User: The target is an anti-sigma factor antagonist from Actinoplanes: MTGSFAVSKHDDGAGVIRLAVRGEIDDEVSDALAEIVANAAAQPGVTMLVIDLEKVRFLAAAGIRALLEGRAAALQHGRAYQVVNPRGVVHGVLATTGLLSLFQTTVRRAPASRARLGS

The starting minibinder is: SGMTKEEVKEILRNIPKQISIVQKILEKAKEGKIKLSKEGIKKHEEFAKFLKELFKILLEKLYEVGGIEDFLDDIDPDEREFFEKLLKEVQ

Co-folded model of the target and the binder:
Amino acid sequence: MTGSFAVSKHDDGAGVIRLAVRGEIDDEVSDALAEIVANAAAQPGVTMLVIDLEKVRFLAAAGIRALLEGRAAALQHGRAYQVVNPRGVVHGVLATTGLLSLFQTTVRRAPASRARLGS
Amino acid sequence: SGMTKEEVKEILRNIPKQISIVQKILEKAKEGKIKLSKEGIKKHEEFAKFLKELFKILLEKLYEVGGIEDFLDDIDPDEREFFEKLLKEVQ
């Protein structure tokens, strides 16, 4: 039972694509979320991908994996990536784990040459 | 993965510290040194489980980028024993 998990895609202009996620990000929907984010990151003309968590009420560890995989996909395509608007318990878990600053820092990089060399 | 070795290592250093804090709170509650309701105990246990699952996810990322030995060399000696115990527990 996934609750009312949903993702809406918004074109905010200038190549900014915002994925508004809602509901609960549990083990059952995390792979779908990762796929949705990767597909958005691959679209032509994207400069920045924004994952908006304002309406997310729950975030499992697998959901964090999906957000990290989405970040990797965006950076591999040369897109900026940011996670915004975590609320309540979702904000708390991201803050206490140290992932909040990673996700909220807007950084665009060419493919990570030092970390990826040899792979 | 798209995360650098340094990014993975920084987050991995933090998560064991959070697990330790939660476990100490649970230990003190079991000893009667602090008061937690049954719901409070359950929430701390669930958070500890969440942190361990996240640690395993990040550990897999560290293995993917080939940084595990370098990370172990960088761990503060005071924290190494707990970290190694956690590594065994999640594998």

Where do they meet?

Model: Two binder helices cover a largely hydrophobic target surface that includes Ile64, Leu68, Val93, Thr97, Leu99 and Leu102, bordered by Arg65, Arg71 and the Phe58–Ala60 loop. All structures and binding outcomes here are computed, not measured. Replacements are always in the binder, and each variant is compared with the incumbent, the best design so far.

User: What does L12M/N14K/I15T do? Leu12 has no steady contact, Asn14 hydrogen-bonds to the backbone of target Thr96 and Thr97, and Ile15 rests on Thr97.

Model: It is predicted to strengthen binding and becomes the incumbent. The new residues make little contact, but binder Gln18 gains a hydrogen bond to target Thr96's backbone, and binder Gly2's backbone gains one to target Arg71. These indirect gains may explain it.

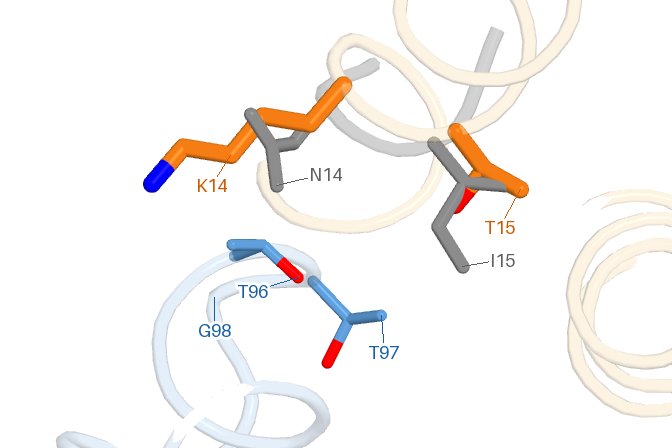
N14K and I15T near target Thr96, Thr97 and Gly98, with old side chains gray, new ones orange and target residues blue. These views use one predicted model apiece and draw its polar contacts as dashes; the discussion ignores those that don't recur across predictions.

User: And I11H/K14T? Ile11 lies against target Leu99, while Lys14 grazes Thr97 and Gly98.

Model: Predicted binding weakens sharply. The pose shifts, His11 meets target Leu68 instead, and Thr14 makes no steady contact. A polar ring may suit the Leu99 patch poorly.

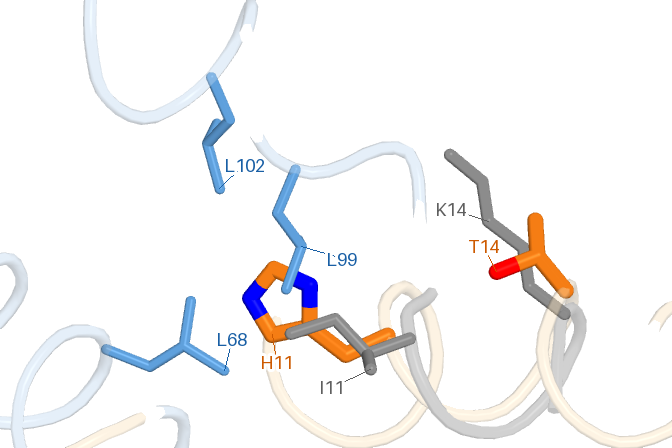
I11H and K14T near target Leu68, Leu99 and Leu102, with the old binder overlaid on the new pose.

User: What about M3F/K61L? Met3 contacts target Leu68 and Leu102, and Lys61 brushes Leu68.

Model: This is predicted to weaken binding. Phe3 trades Leu102 for Ala72, Leu61 makes only glancing contact, and binder Gln18 loses its hydrogen bond. Flexible methionine may bridge the two leucines better.

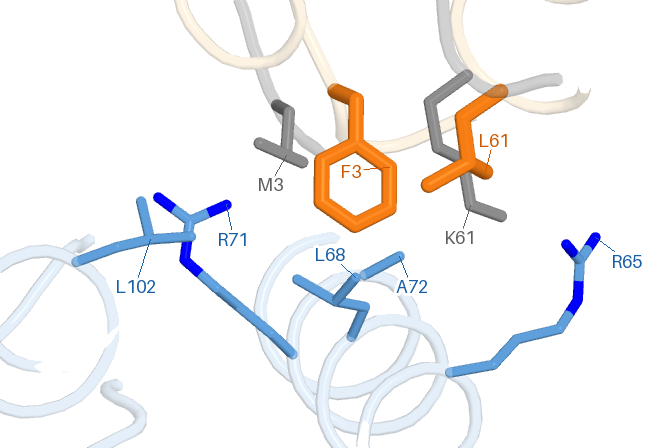
M3F and K61L near target Arg65, Leu68, Ala72 and Leu102.

User: M3Y/E7R/E60H changes Met3 again, plus Glu7 and Glu60, which form salt bridges with target Arg71 and Arg65 respectively.

Model: Binding is expected to weaken. Tyr3 moves to target Thr105 and Val107, Arg7 holds Leu102, and His60 has no steady partner. Both salt bridges vanish, a likely cost.

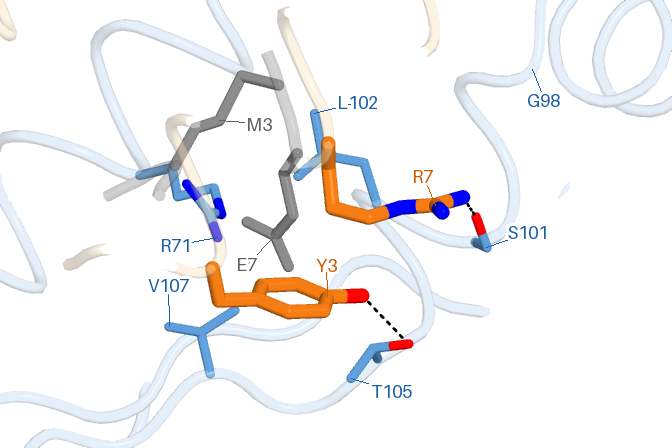
M3Y and E7R near target Arg71, Leu102, Thr105 and Val107, with the old binder overlaid on the new pose.

User: How does F50L/E53Y fare? Phe50 sits against target Ala60, Ala61, Ile64 and Val93; Glu53 skims Ala61.

Model: The model predicts much weaker binding. Tyr53 hydrogen-bonds to target Arg65, but Leu50 misses Ala60, and binder Leu54 and Ile57 lose Ile64 and Ala61 respectively. The pair seems to disturb neighboring packing.

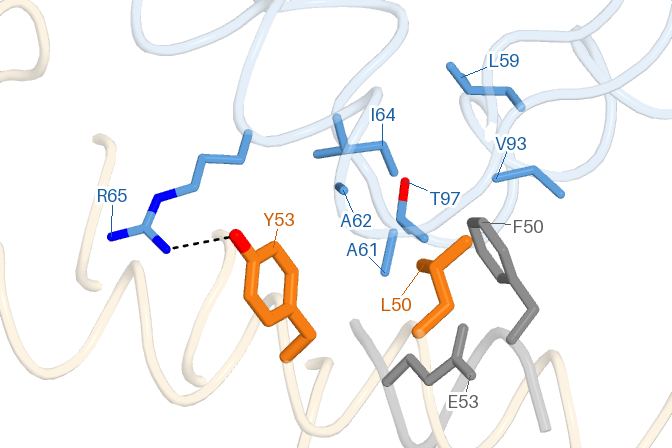
F50L and E53Y near target Ala61, Ile64, Arg65 and Val93.

User: And I11W/Q18H, replacing Ile11 on target Leu99 and Gln18, which bonds to Thr96's backbone?

Model: Predicted binding falls steeply, and no reliable pose emerges. Tryptophan may be too bulky here, though changing Gln18 could also matter.

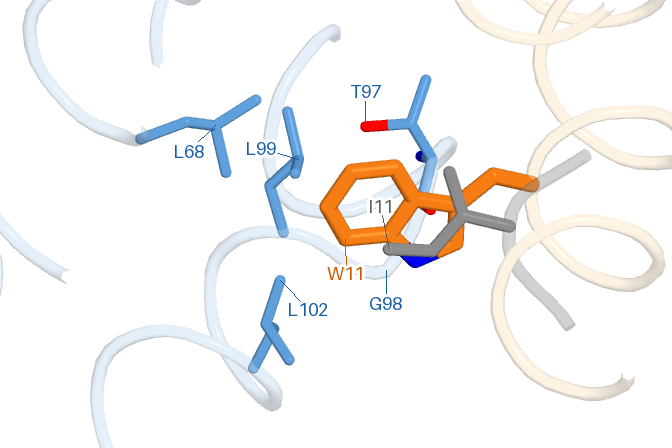
I11W near target Leu68, Thr97, Leu99 and Leu102.

User: What about I11V/F50N? Ile11 still contacts target Leu99, and Phe50 the patch around Ile64.

Model: It is predicted to strengthen binding greatly and becomes the incumbent. Val11 contacts both Thr97 and Leu99, while Asn50 hydrogen-bonds to the backbone of target Leu59 and Ala61. Binder Lys14 gains Thr97 and Phe47 gains Val89, though Gln18's hydrogen bond goes. Asparagine's amide plausibly satisfies exposed backbone groups, but neither replacement is tested alone.

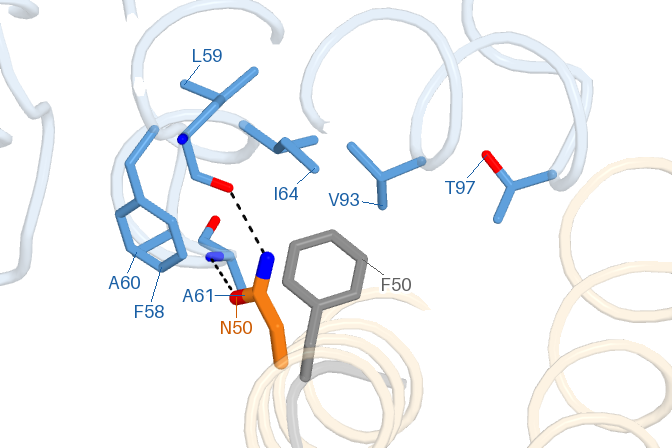
F50N near target Leu59, Ala60 and Ala61.

User: And G2Y/L54R? Gly2 grazes target Arg71 and Ala72; Leu54 nestles against Ile64, Thr97 and Leu99.

Model: Binding is predicted to weaken severely, with no dependable pose. Burying arginine's charge in that hydrophobic patch is the likelier problem.

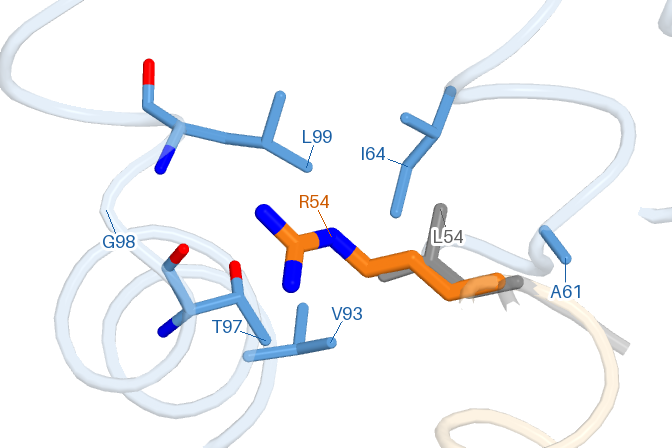
L54R near target Ile64, Thr97 and Leu99, overlaid on the incumbent's pose.

User: What does E53L/I57D do? Glu53 skims target Ala61, and Ile57 leans on Ala61 and Arg65.

Model: Modelled binding is far weaker, and the placement is uncertain. Despite the nearby arginine, aspartate may be unable to replace isoleucine's nonpolar packing.

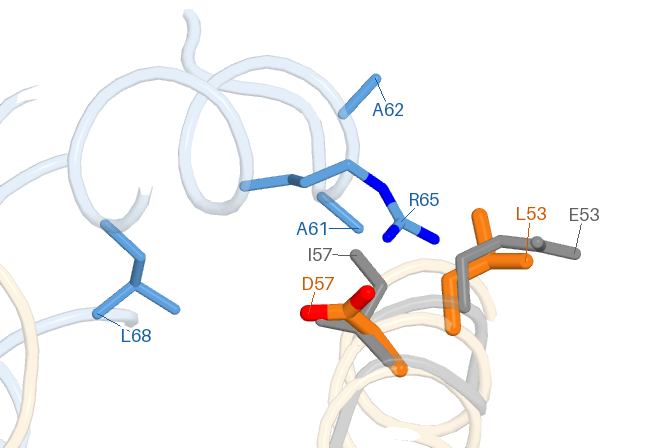
E53L and I57D near target Ala61 and Arg65, overlaid on the incumbent's pose.

User: And V11S/E53F, with Val11 on target Thr97 and Leu99, and Glu53 beside Ala61?

Model: A large weakening is predicted, without a trustworthy pose. Serine may be too polar for that patch, or phenylalanine may crowd Ala61.

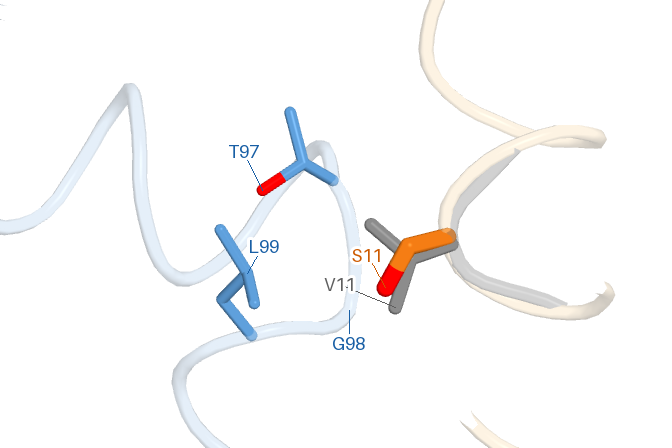
V11S near target Thr97, Gly98 and Leu99, overlaid on the incumbent's pose.

User: How about S1T/E53R/K61Y? Ser1 brushes target Ala72, Glu53 brushes Ala61, and Lys61 now rests on Leu68.

Model: The prediction is much weaker binding and no settled pose. Arg53 might be repelled by target Arg65, but the three effects cannot be separated.

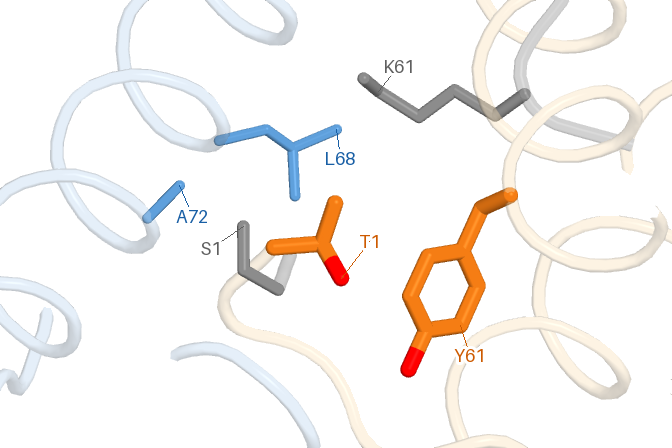
S1T and K61Y near target Leu68 and Ala72.

User: And G2W/I57M/K61N? Gly2 lies near target Arg71 and Ala72, Ile57 on Ala61 and Arg65, and Lys61 on Leu68.

Model: This weakens predicted binding considerably. Trp2 reaches target Leu68 and Glu69, but Met57 keeps only Arg65, Asn61 loses Leu68, and binder Met3 loses Leu102. The lost packing probably outweighs the gain.

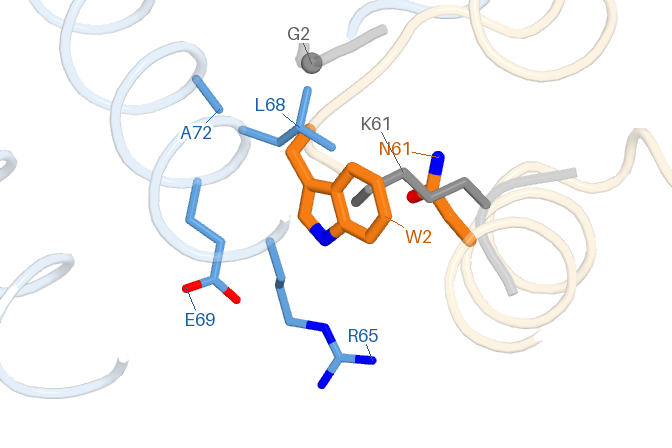
G2W and K61N near target Arg65, Leu68, Glu69 and Ala72.

User: V11A/E53D/E60D shortens Val11 on target Thr97 and Leu99, Glu53 beside Ala61, and Glu60, paired with Arg65. What happens?

Model: Predicted binding is essentially unchanged, so the incumbent stays. Ala11 and Asp53 only graze their partners, and Asp60 loses the salt bridge. That bridge seems dispensable here, although the replacements could offset one another.

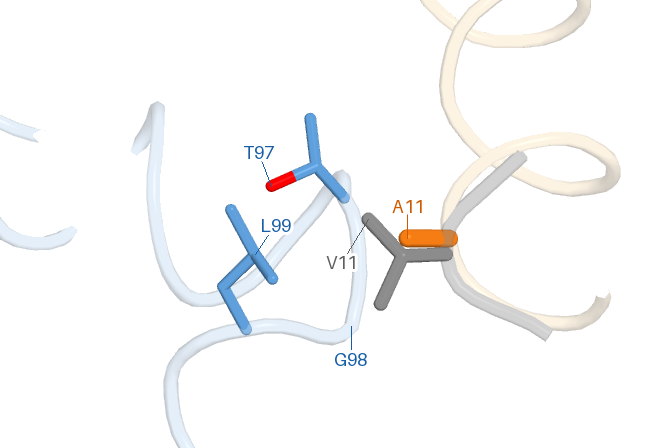
V11A near target Thr97, Gly98 and Leu99.

User: And E7Q/E53R/E60R? Glu7 pairs with target Arg71 and touches Leu102, Glu53 skims Ala61, and Glu60 pairs with Arg65.

Model: Binding is expected to be far weaker, with no reliable pose. Removing three acids and adding two arginines probably creates repulsion from the target's arginines.

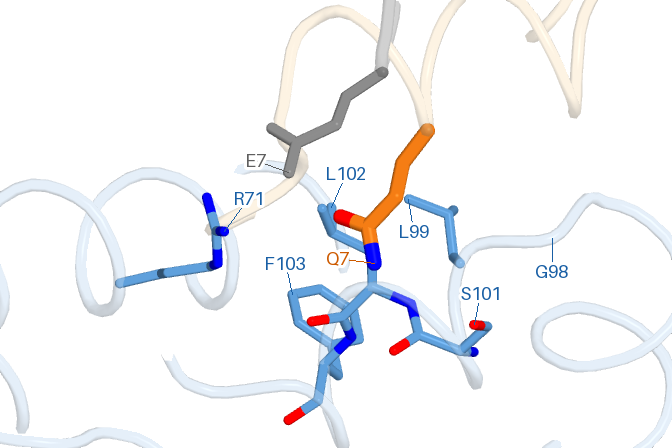
E7Q near target Arg71 and Leu102, overlaid on the incumbent's pose.

User: What about E7Q/E60Y, changing the partners of target Arg71 and Arg65?

Model: It too is predicted to weaken binding heavily, leaving the pose unresolved. Since losing the Arg65 bridge is tolerated with Asp60, suspicion falls on Glu7's lost charge, though Tyr60 could contribute.

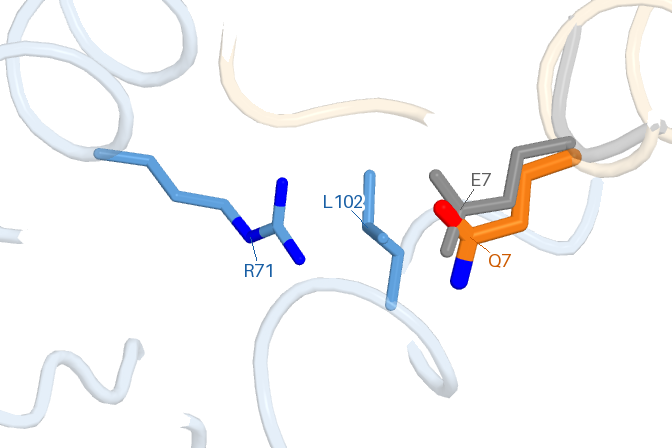
E7Q near target Arg71 and Leu102.

User: And E53D/K61Y, with Glu53 skimming target Ala61 and Lys61 on Leu68?

Model: This is predicted to strengthen binding and becomes the incumbent. Asp53 and Tyr61 keep the same partners, so contacts alone don't explain it. A ring may cover Leu68 better than lysine does, which suggests that the trouble in S1T/E53R/K61Y comes from Arg53 or Thr1.

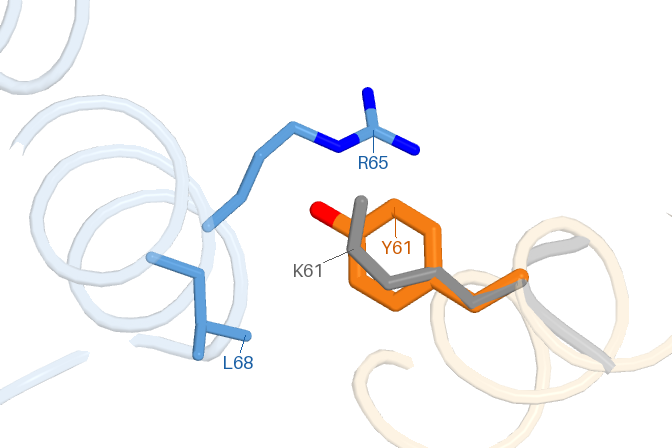
K61Y near target Arg65 and Leu68.

User: What does T15G/N50I do? Thr15 grazes target Thr97, and Asn50 bonds to the backbone of Leu59 and Ala61.

Model: Predicted binding weakens. Ile50 contacts target Phe58 and Val93 but cannot make those hydrogen bonds, and binder Leu54 loses Thr97 and Leu99. This supports a role for the amide, though Gly15 may also loosen its helix.

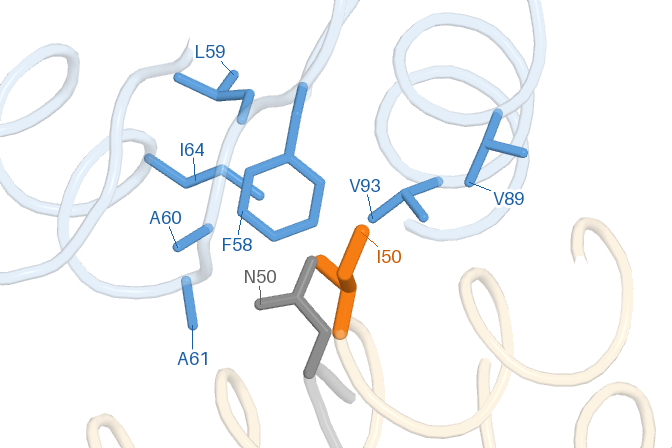
N50I near target Phe58, Leu59, Ala61 and Val93.

User: Which design is best overall?

Model: The one carrying L12M/N14K/I15T, I11V/F50N and E53D/K61Y, which has a confidently modelled interface and is predicted to bind far more strongly than the start: SGMTKEEVKEVMRKTPKQISIVQKILEKAKEGKIKLSKEGIKKHEEFAKNLKDLFKILLEYLYEVGGIEDFLDDIDPDEREFFEKLLKEVQ

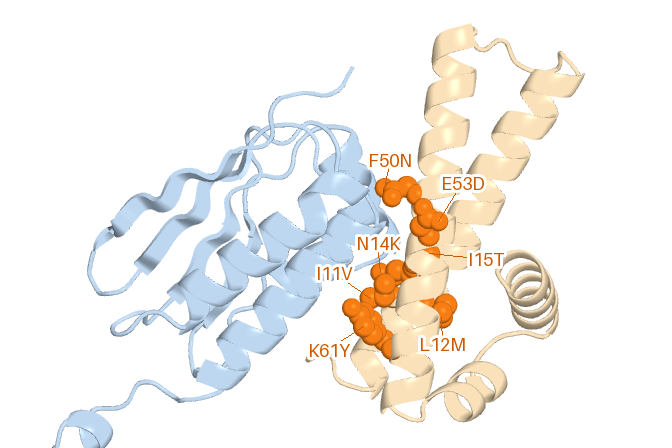
The whole final complex, with the target pale blue, the binder pale orange and side chains that differ from the start as orange spheres.

User: So what does this target want from a binder?

Model: The predictions favor a nonpolar center: binder Leu54 on target Ile64, Thr97 and Leu99, Ile57 on Ala61 and Arg65, Phe47 on Val89, Gly92 and Val93, and a small hydrophobic residue such as Val11 on Thr97 and Leu99. Binder Met3 and Tyr61 cover target Leu68, with Met3 also reaching Leu102.

At the edges, they favor binder Asn50 bonding to the backbone of target Leu59 and Ala61, Glu7 pairing with Arg71, and an acid at binder position 53. Binder Glu60's bridge to Arg65 appears less important.

They disfavor charges at binder positions 54 and 57, bulky or polar residues at 11, aromatic rings at 2 and 3, and positive charges facing the target's arginines. Because every variant combines replacements, these preferences remain inferences.